The target is an HD domain-containing protein from Methanobacteriaceae.

Target sequence: MENLARDDIDLKSHSTDRMKKRQIKVKWIYHCIISEKLGGILKQRSYRFRLYYPHPEKPHRYDLIIVVDIFHDLAKFINVVTTYEEEIECRVR

Starting nanobody (both chains numbered sequentially, not by an antibody scheme): QVQLVESGGGPVEAGGSLRLSCAASGRTSSIFAMAWFRQAPGKEREFLSVLIPILGITSIADSVKGRFTMSRDPAKITVYLQMNGLKPEDTAVYYCAANRNFRTFYPDDEEYYDDWGQGTQVTVSS

The predicted pose of the binder on its target:
Amino acid sequence: MENLARDDIDLKSHSTDRMKKRQIKVKWIYHCIISEKLGGILKQRSYRFRLYYPHPEKPHRYDLIIVVDIFHDLAKFINVVTTYEEEIECRVR
Amino acid sequence: QVQLVESGGGPVEAGGSLRLSCAASGRTSSIFAMAWFRQAPGKEREFLSVLIPILGITSIADSVKGRFTMSRDPAKITVYLQMNGLKPEDTAVYYCAANRNFRTFYPDDEEYYDDWGQGTQVTVSS
């Protein structure tokens, strides 16, 4: 299986609206996923994961949290459910 | 249980390339992530790369980014580490590791890996 590329990422319109309200830039999501710098993963459900990445612009203070669903075992397709900033001190250990 | 066997190590000249392989056997359906670590003499074990097949995600340590690439055989539970531009500082025992079933997983922390291979020696001559 090849590494994820930018076009393997699916952003739904509802997710985009929430990102605007939280002032989350779409380019941050693409940057994080293709950066290969995943810092942590929390499994919320069999199909839903919280991905912890260093924030692209504020890496010393924040993570960028990208919540994704995988439905059909489609390693090439990540469906972004929601995204938000979280202070590094809030990491689950 | 999962068994991991590394191969492909050996001597290589500086600037050269090697491709390491790690074959998994046993209860391989339980594998969530596979990773490469290395340990140079007198040093702590160092995270190099992880691959998470169900997400299609790879992470690579900054120290080797641009020179090392992790990949998998889509037909097998086998992962590879392609090492280019090798330096004497890359001399180490290289280990394959697997994470099974987790709630929270930090890829660069060796304590999150349940199964480990025996290691394969890479020696880079100057």

All structures here are computer models, and every effect on binding is predicted from them rather than measured.

The first design is S59F+F105Y. Ser59, in the binder's CDR2, hydrogen bonds to the backbone of target Glu36 and Leu38, while Phe105, in CDR3, pairs its backbone with that of target Ile41. The design ranks lower than the start. No reliable binding pose emerges, so there are no new contacts to inspect. Phenylalanine cannot supply serine's side-chain hydrogen bond, which may matter, but either replacement could be responsible.

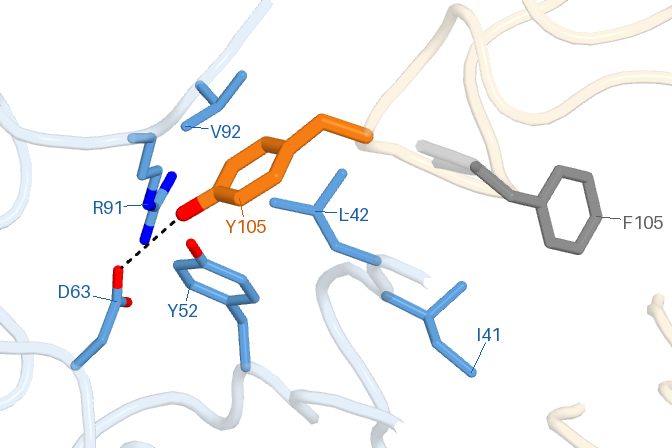
F105Y near target Ile41, Leu42 and Val92, with the old side chain in gray, the new one in orange and target residues in blue. In every panel, a dashed line is a polar contact in that particular model; the description keeps to bonds found in a majority of the models.

G56Y+F105S changes the same CDR3 position along with Gly56 in CDR2, which makes a backbone hydrogen bond with target Leu4. The modelled interaction gets weaker, and the binder's placement becomes uncertain. Glycine can adopt backbone angles that are costly for tyrosine, so CDR2 may be strained, though losing the ring at 105 is just as plausible a cause.

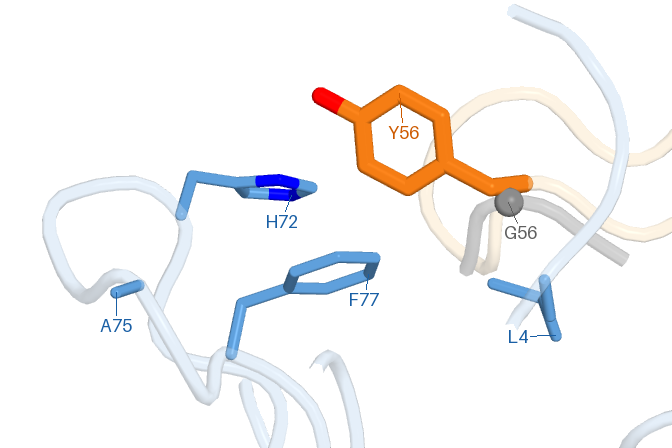
G56Y with target Leu4, His72, Ala75 and Phe77.

Next is F32R+Y106D. Phe32, in CDR1, rests against target Ile41 and Phe49. Tyr106, in CDR3, lies on target Gly40, Val92 and Arg93 and hydrogen bonds to the Val92 backbone. The pair is predicted to be damaging and yields no dependable pose. Arginine brings a charge to a greasy patch, and aspartate has far less packing surface than tyrosine, so both are suspects.

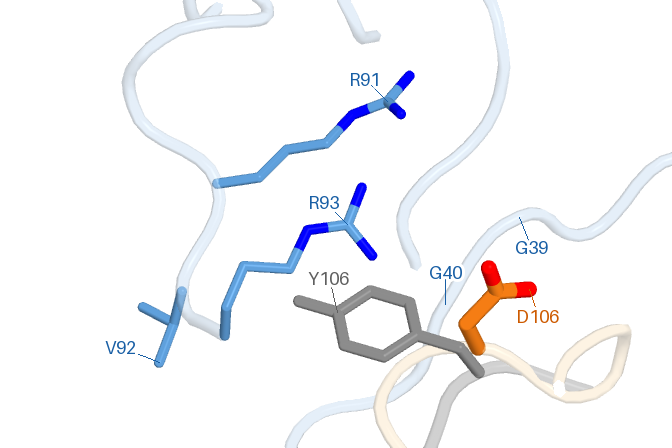
Y106D, overlaid on the starting pose, with target Gly40, Val92 and Arg93.

F32W+F105A revisits two binder residues that meet target Ile41, Phe32 through packing and Phe105 through its backbone. It ranks lower, again without a convincing pose. Tryptophan stays aromatic but may be too wide. Alanine can make the same backbone bond in principle, so if it is the cause, the Phe105 ring probably helps to hold CDR3 in shape.

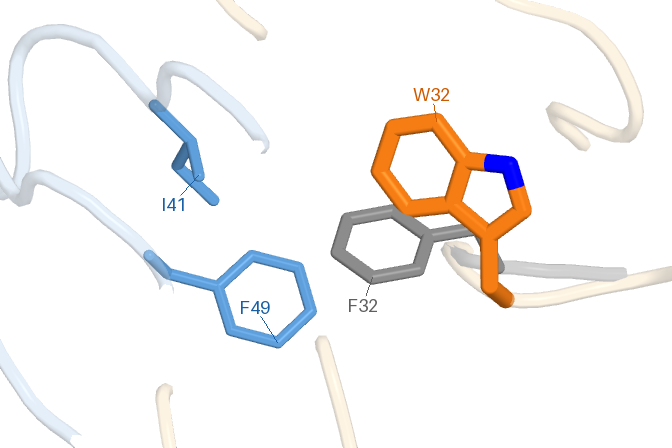
F32W, overlaid on the starting pose, beside target Ile41 and Phe49.

In T58Y+F105T, the binder's Thr58, which hydrogen bonds to target Asn3, is replaced together with Phe105. The modelled interaction weakens and no clear docking position is found. Tyrosine holds its hydroxyl much farther out than threonine and may miss Asn3. Still, every design that changes Phe105 has ranked lower, which points toward that residue even though it is never changed alone.

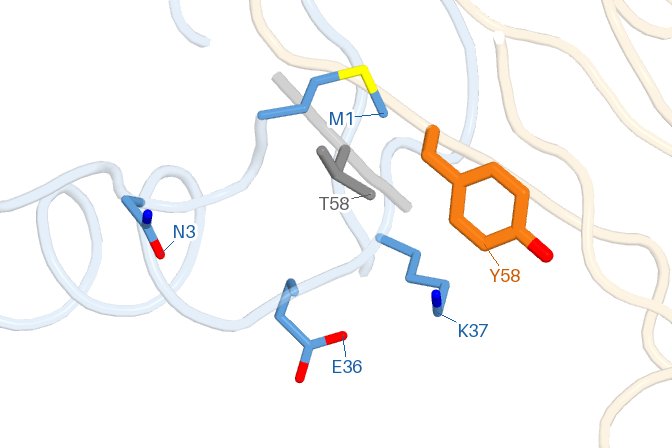
T58Y near target Asn3, Glu36 and Lys37.

I54T+T58S stays within CDR2, where Ile54 leans on target Ile70 and Thr58 bonds to target Asn3. These replacements are predicted to be tolerated, with about the same ranking as the start. Thr54 makes a hydrogen bond from its backbone to target His72, Ser58 only grazes target residues 36 to 38, and binder Gly56 loses its bond with Leu4. The loop seems able to trade contacts at little cost. The starting nanobody remains the current lead.

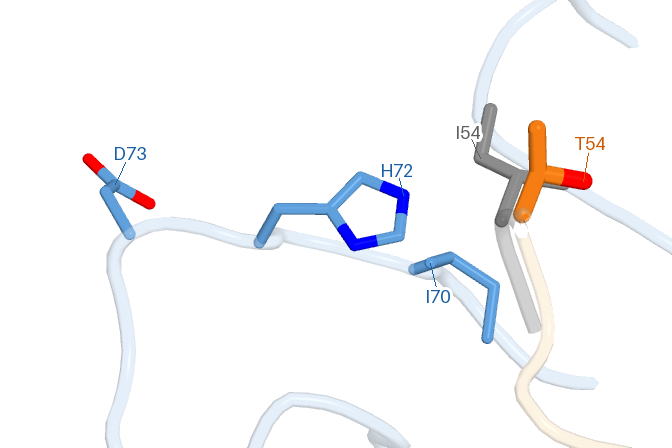
I54T with target Ile70, His72 and Asp73.

N101D+Y112D puts acids at two CDR3 positions, neither of which has a steady contact with the target. The design ranks higher and becomes the current lead, so both replacements carry forward. Asp112 forms a salt bridge with target Arg93, while Asp101 still has no consistent partner. The new charge pair is the likeliest explanation, although the two changes are not tested separately.

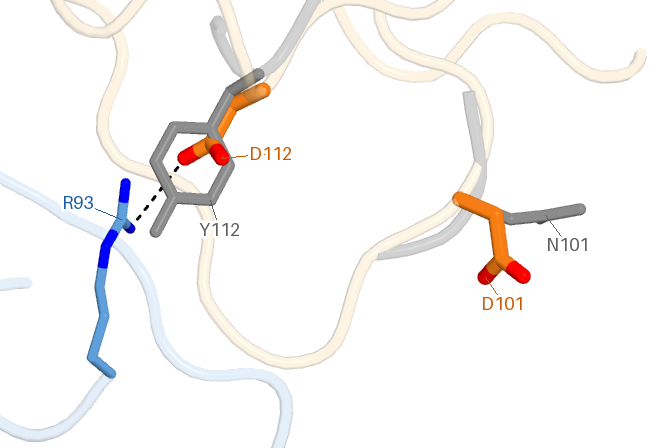
Y112D and N101D, shown with target Arg93.

On that background comes L55F+Y106L. The binder's Leu55 sits against target Phe49 and Ile70, and Tyr106 covers target Gly40 and Arg93 while bonding to the Val92 backbone. The modelled interaction gets much weaker, with no trustworthy pose. A rigid ring may not fit where Leu55 nestles between target strands, and leucine at 106 has no polar tip to offer the target.

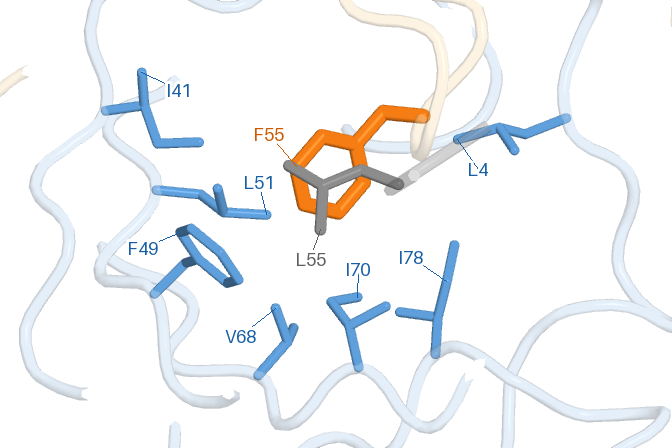
L55F among target Ile41, Phe49, Leu51, Val68 and Ile70.

I57V+R103L shortens CDR2's Ile57, which packs against target Leu38, and removes the charge from CDR3's Arg103, whose backbone pairs with target Lys43. This one ranks below the current lead. Val57 only brushes target Leu4, Leu38 and Tyr53, while Leu103 keeps the backbone bond. Looser packing might contribute, as might a greasy side chain at a previously polar position, but the contacts do not settle it.

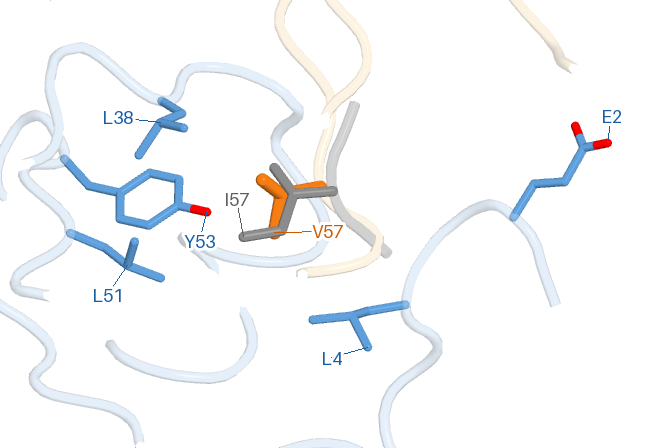
I57V with target Leu4, Leu38, Leu51 and Tyr53.

R103E+D112E reverses the charge of binder Arg103, the backbone partner of target Lys43, and lengthens the acid that pairs with target Arg93. The ranking is essentially unchanged, and the current lead stays. Glu103 retains the backbone bond, but Glu112 has no steady contact, suggesting that aspartate's reach suits this spot better.

The binder's framework also shifts. Phe47 meets target Lys37 and Ser71 meets target Glu2, while Ser59 and Ile60 lose their bonds to target Glu36. Binder Asp62 gives up its salt bridge with Lys37 and ends up near the like-charged Glu36. Gains and losses may roughly cancel.

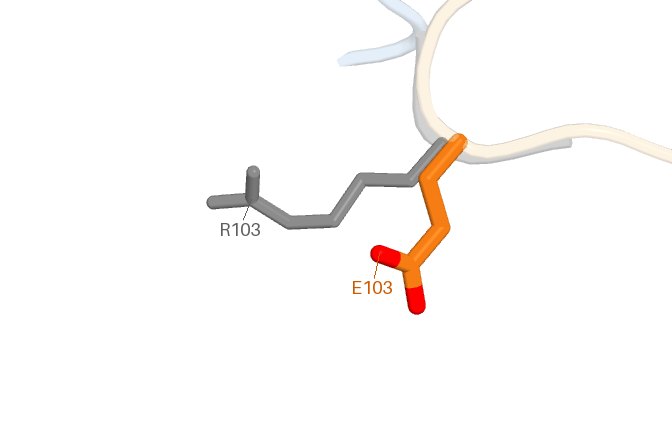
R103E, with no target residue close enough to be drawn.

F32R+P107E replaces the binder ring that lies on target Ile41 and Phe49, plus Pro107, which lightly touches target Leu38, Gly39 and Gly40. It is predicted to be severely damaging, and the model cannot place the binder with confidence. Arg32 again puts a charge against hydrophobic residues, and removing proline may also loosen CDR3.

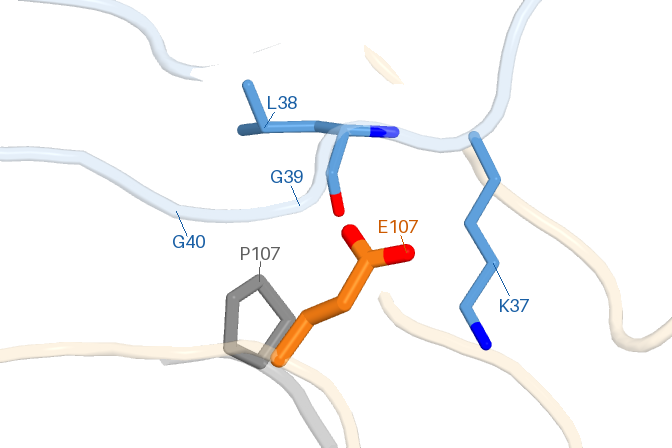
P107E beside target Lys37, Leu38, Gly39 and Gly40.

With S59T+Y106I, two binder residues that hydrogen bond to the target backbone are changed: Ser59 at Glu36 and Leu38, and Tyr106 at Val92. The design ranks far lower and has no credible pose. Both new residues branch right next to the backbone, which could crowd a close fit, and isoleucine, like leucine earlier, leaves position 106 without a polar group.

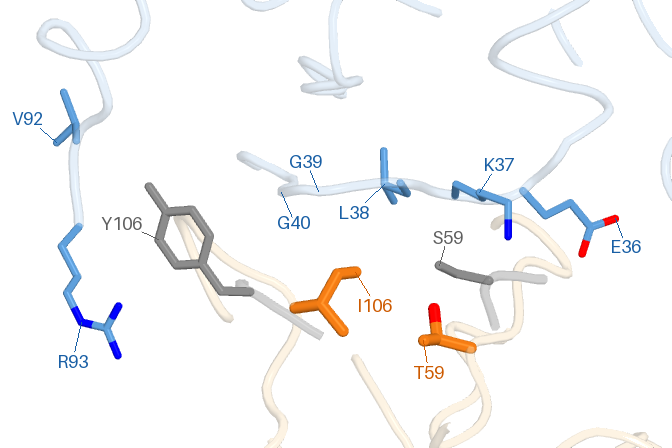
Y106I and S59T with target residues 36 to 40, Val92 and Arg93.

L55Y+Y106D returns to the binder's Leu55, on target Phe49 and Ile70, and Tyr106, on target Gly40 and Arg93. The modelled interaction is far weaker, and the pose is again unresolved. Both aromatics tried at 55 might be too bulky, but each comes with a change at 106. Aspartate there is polar, yet perhaps too short to reach the target.

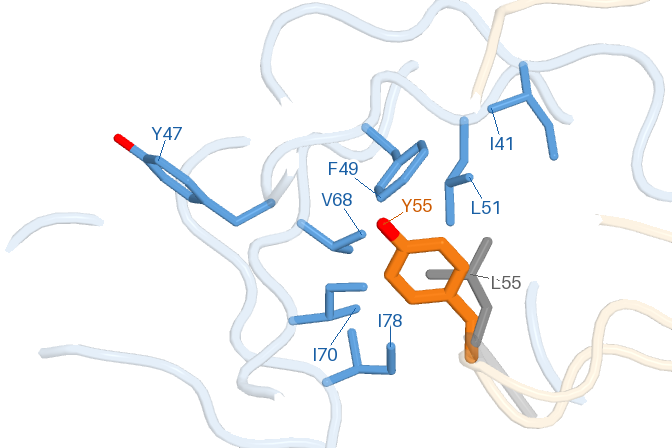
L55Y, overlaid on the current lead's pose, near target Ile41, Phe49 and Ile70.

T104W+P107Y enlarges two CDR3 residues with only glancing contacts, Thr104 near target Ile41, Leu42, Val92 and Arg93, and Pro107 near target residues 38 to 40. The ranking falls a long way, and no reliable pose remains. Light contact need not mean room for a large ring. This is also another heavy loss in a design lacking Pro107, which may be shaping the loop.

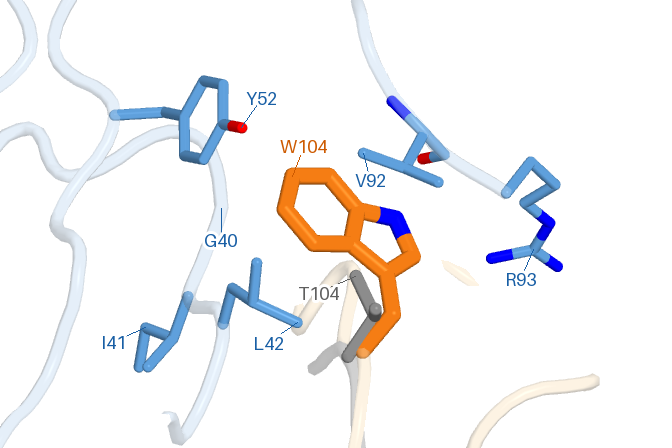
T104W with target Ile41, Leu42, Val92 and Arg93.

I57V+S59K alters the CDR2 residues facing target Leu38, where Ile57 packs and Ser59 bonds to the backbone, as it also does at target Glu36. The combination is predicted to be tolerated, leaving the current lead in place. Val57 keeps its packing this time, so valine need not be the cause of the earlier drop. Lys59 lies along target Glu36, Lys37 and Leu38 and still bonds to the Leu38 backbone. A flexible hydrogen bond donor may fit here more easily than phenylalanine or threonine.

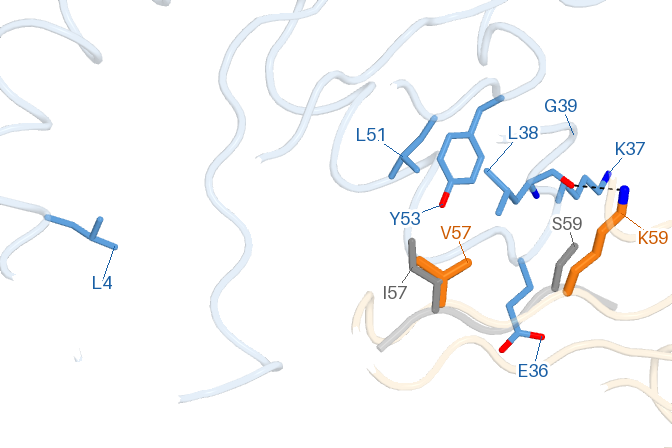
S59K and I57V near target Glu36, Lys37, Leu38 and Tyr53.

R103E+Y106K changes binder Arg103, paired by its backbone with target Lys43, and Tyr106, which packs on target Gly40 and Arg93 and bonds to Val92. The modelled interaction gets stronger, and the current lead now includes both replacements. Glu103 keeps the backbone pairing, and Lys106 lies against Arg93. Binder Phe47 and Ser59 gain packing on target Lys37, while Ile60 loses its bond to target Glu36 and Asp62 again leaves Lys37 for the vicinity of Glu36.

Position 106 evidently does not need a ring. Lysine shares tyrosine's long reach and polar tip, which leucine, isoleucine and aspartate do not combine. An acid at 103 may also suit the positively charged Lys43 and Arg93 region, but the contacts do not clearly explain the gain.

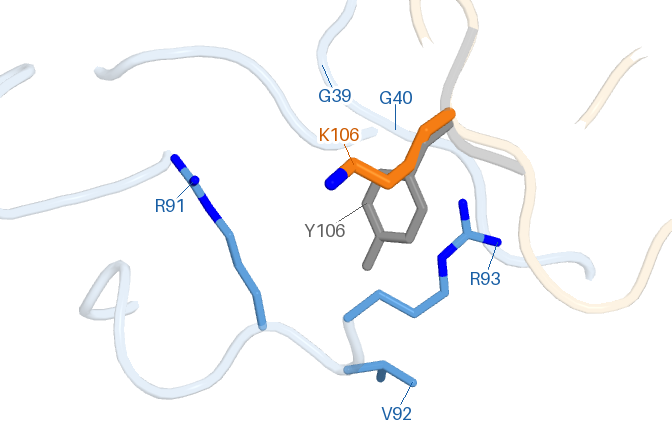
Y106K with target Gly40, Val92 and Arg93.

N99V+T104L makes two CDR3 positions hydrophobic. Asn99 has no steady target contact, while Thr104 in the current lead packs on target Leu42 and hydrogen bonds to target Arg93 through both backbone and side chain. The pair is predicted to be advantageous and is kept. Leu104 retains the backbone bond and packs against Leu42, Val92 and Arg93, plausibly filling a space that could be too tight for tryptophan. Val99 still has no regular partner, so any contribution is probably indirect. The gain comes despite binder Lys106 sitting near the like charge of Arg93 and Ser59 losing its packing on target Lys37.

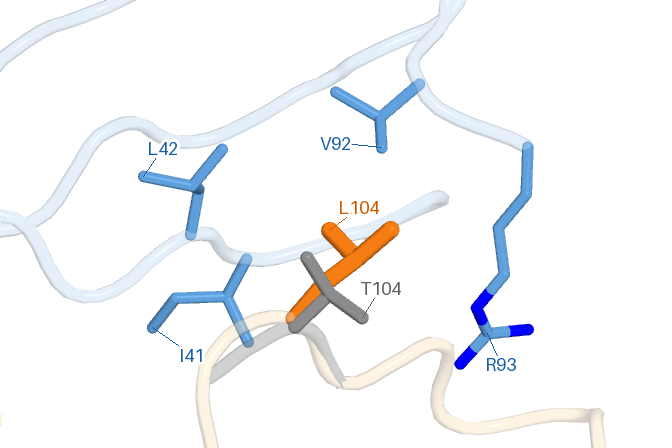
T104L with target Ile41, Leu42, Val92 and Arg93.

The best design overall is N99V+N101D+R103E+T104L+Y106K+Y112D, with every replacement in CDR3. It ranks far higher than the start, and its predicted interface is moderately confident.

Final sequence: QVQLVESGGGPVEAGGSLRLSCAASGRTSSIFAMAWFRQAPGKEREFLSVLIPILGITSIADSVKGRFTMSRDPAKITVYLQMNGLKPEDTAVYYCAAVRDFELFKPDDEEDYDDWGQGTQVTVSS

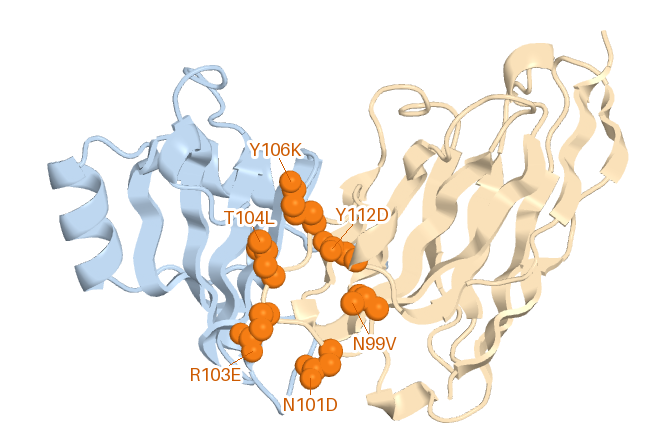
The final complex, with the target in pale blue, the binder in pale orange and the changed side chains as orange spheres.

For this target, the predictions favor a CDR3 that pairs with the exposed strand, through backbone bonds from binder 103 to target Lys43 and binder 105 to target Ile41. Keep hydrophobic cover over target Ile41, Phe49 and Ile70, supplied by binder Phe32, Leu55, Ile54, Phe102 and Phe105. A medium aliphatic side chain at 104 suits target Leu42 and Val92, while 106 seems to prefer something long with a polar tip.

Around that core, the models favor acids facing the target's basic residues. In the final complex, binder Asp101 pairs with Lys43, Asp108 with Lys37, and Asp109 and Asp112 with Arg93. CDR2 has some latitude, with small polar residues at 54 and 58 and a hydrogen bond donor such as serine or lysine at 59 predicted to be tolerated.

The changes to avoid are replacing Phe32, Phe105 or Pro107, adding large rings at 55, 56, 58, 59 or 104, and putting a short or purely greasy residue at 106. Each is tested only alongside another replacement, so these are patterns in the predictions rather than isolated effects.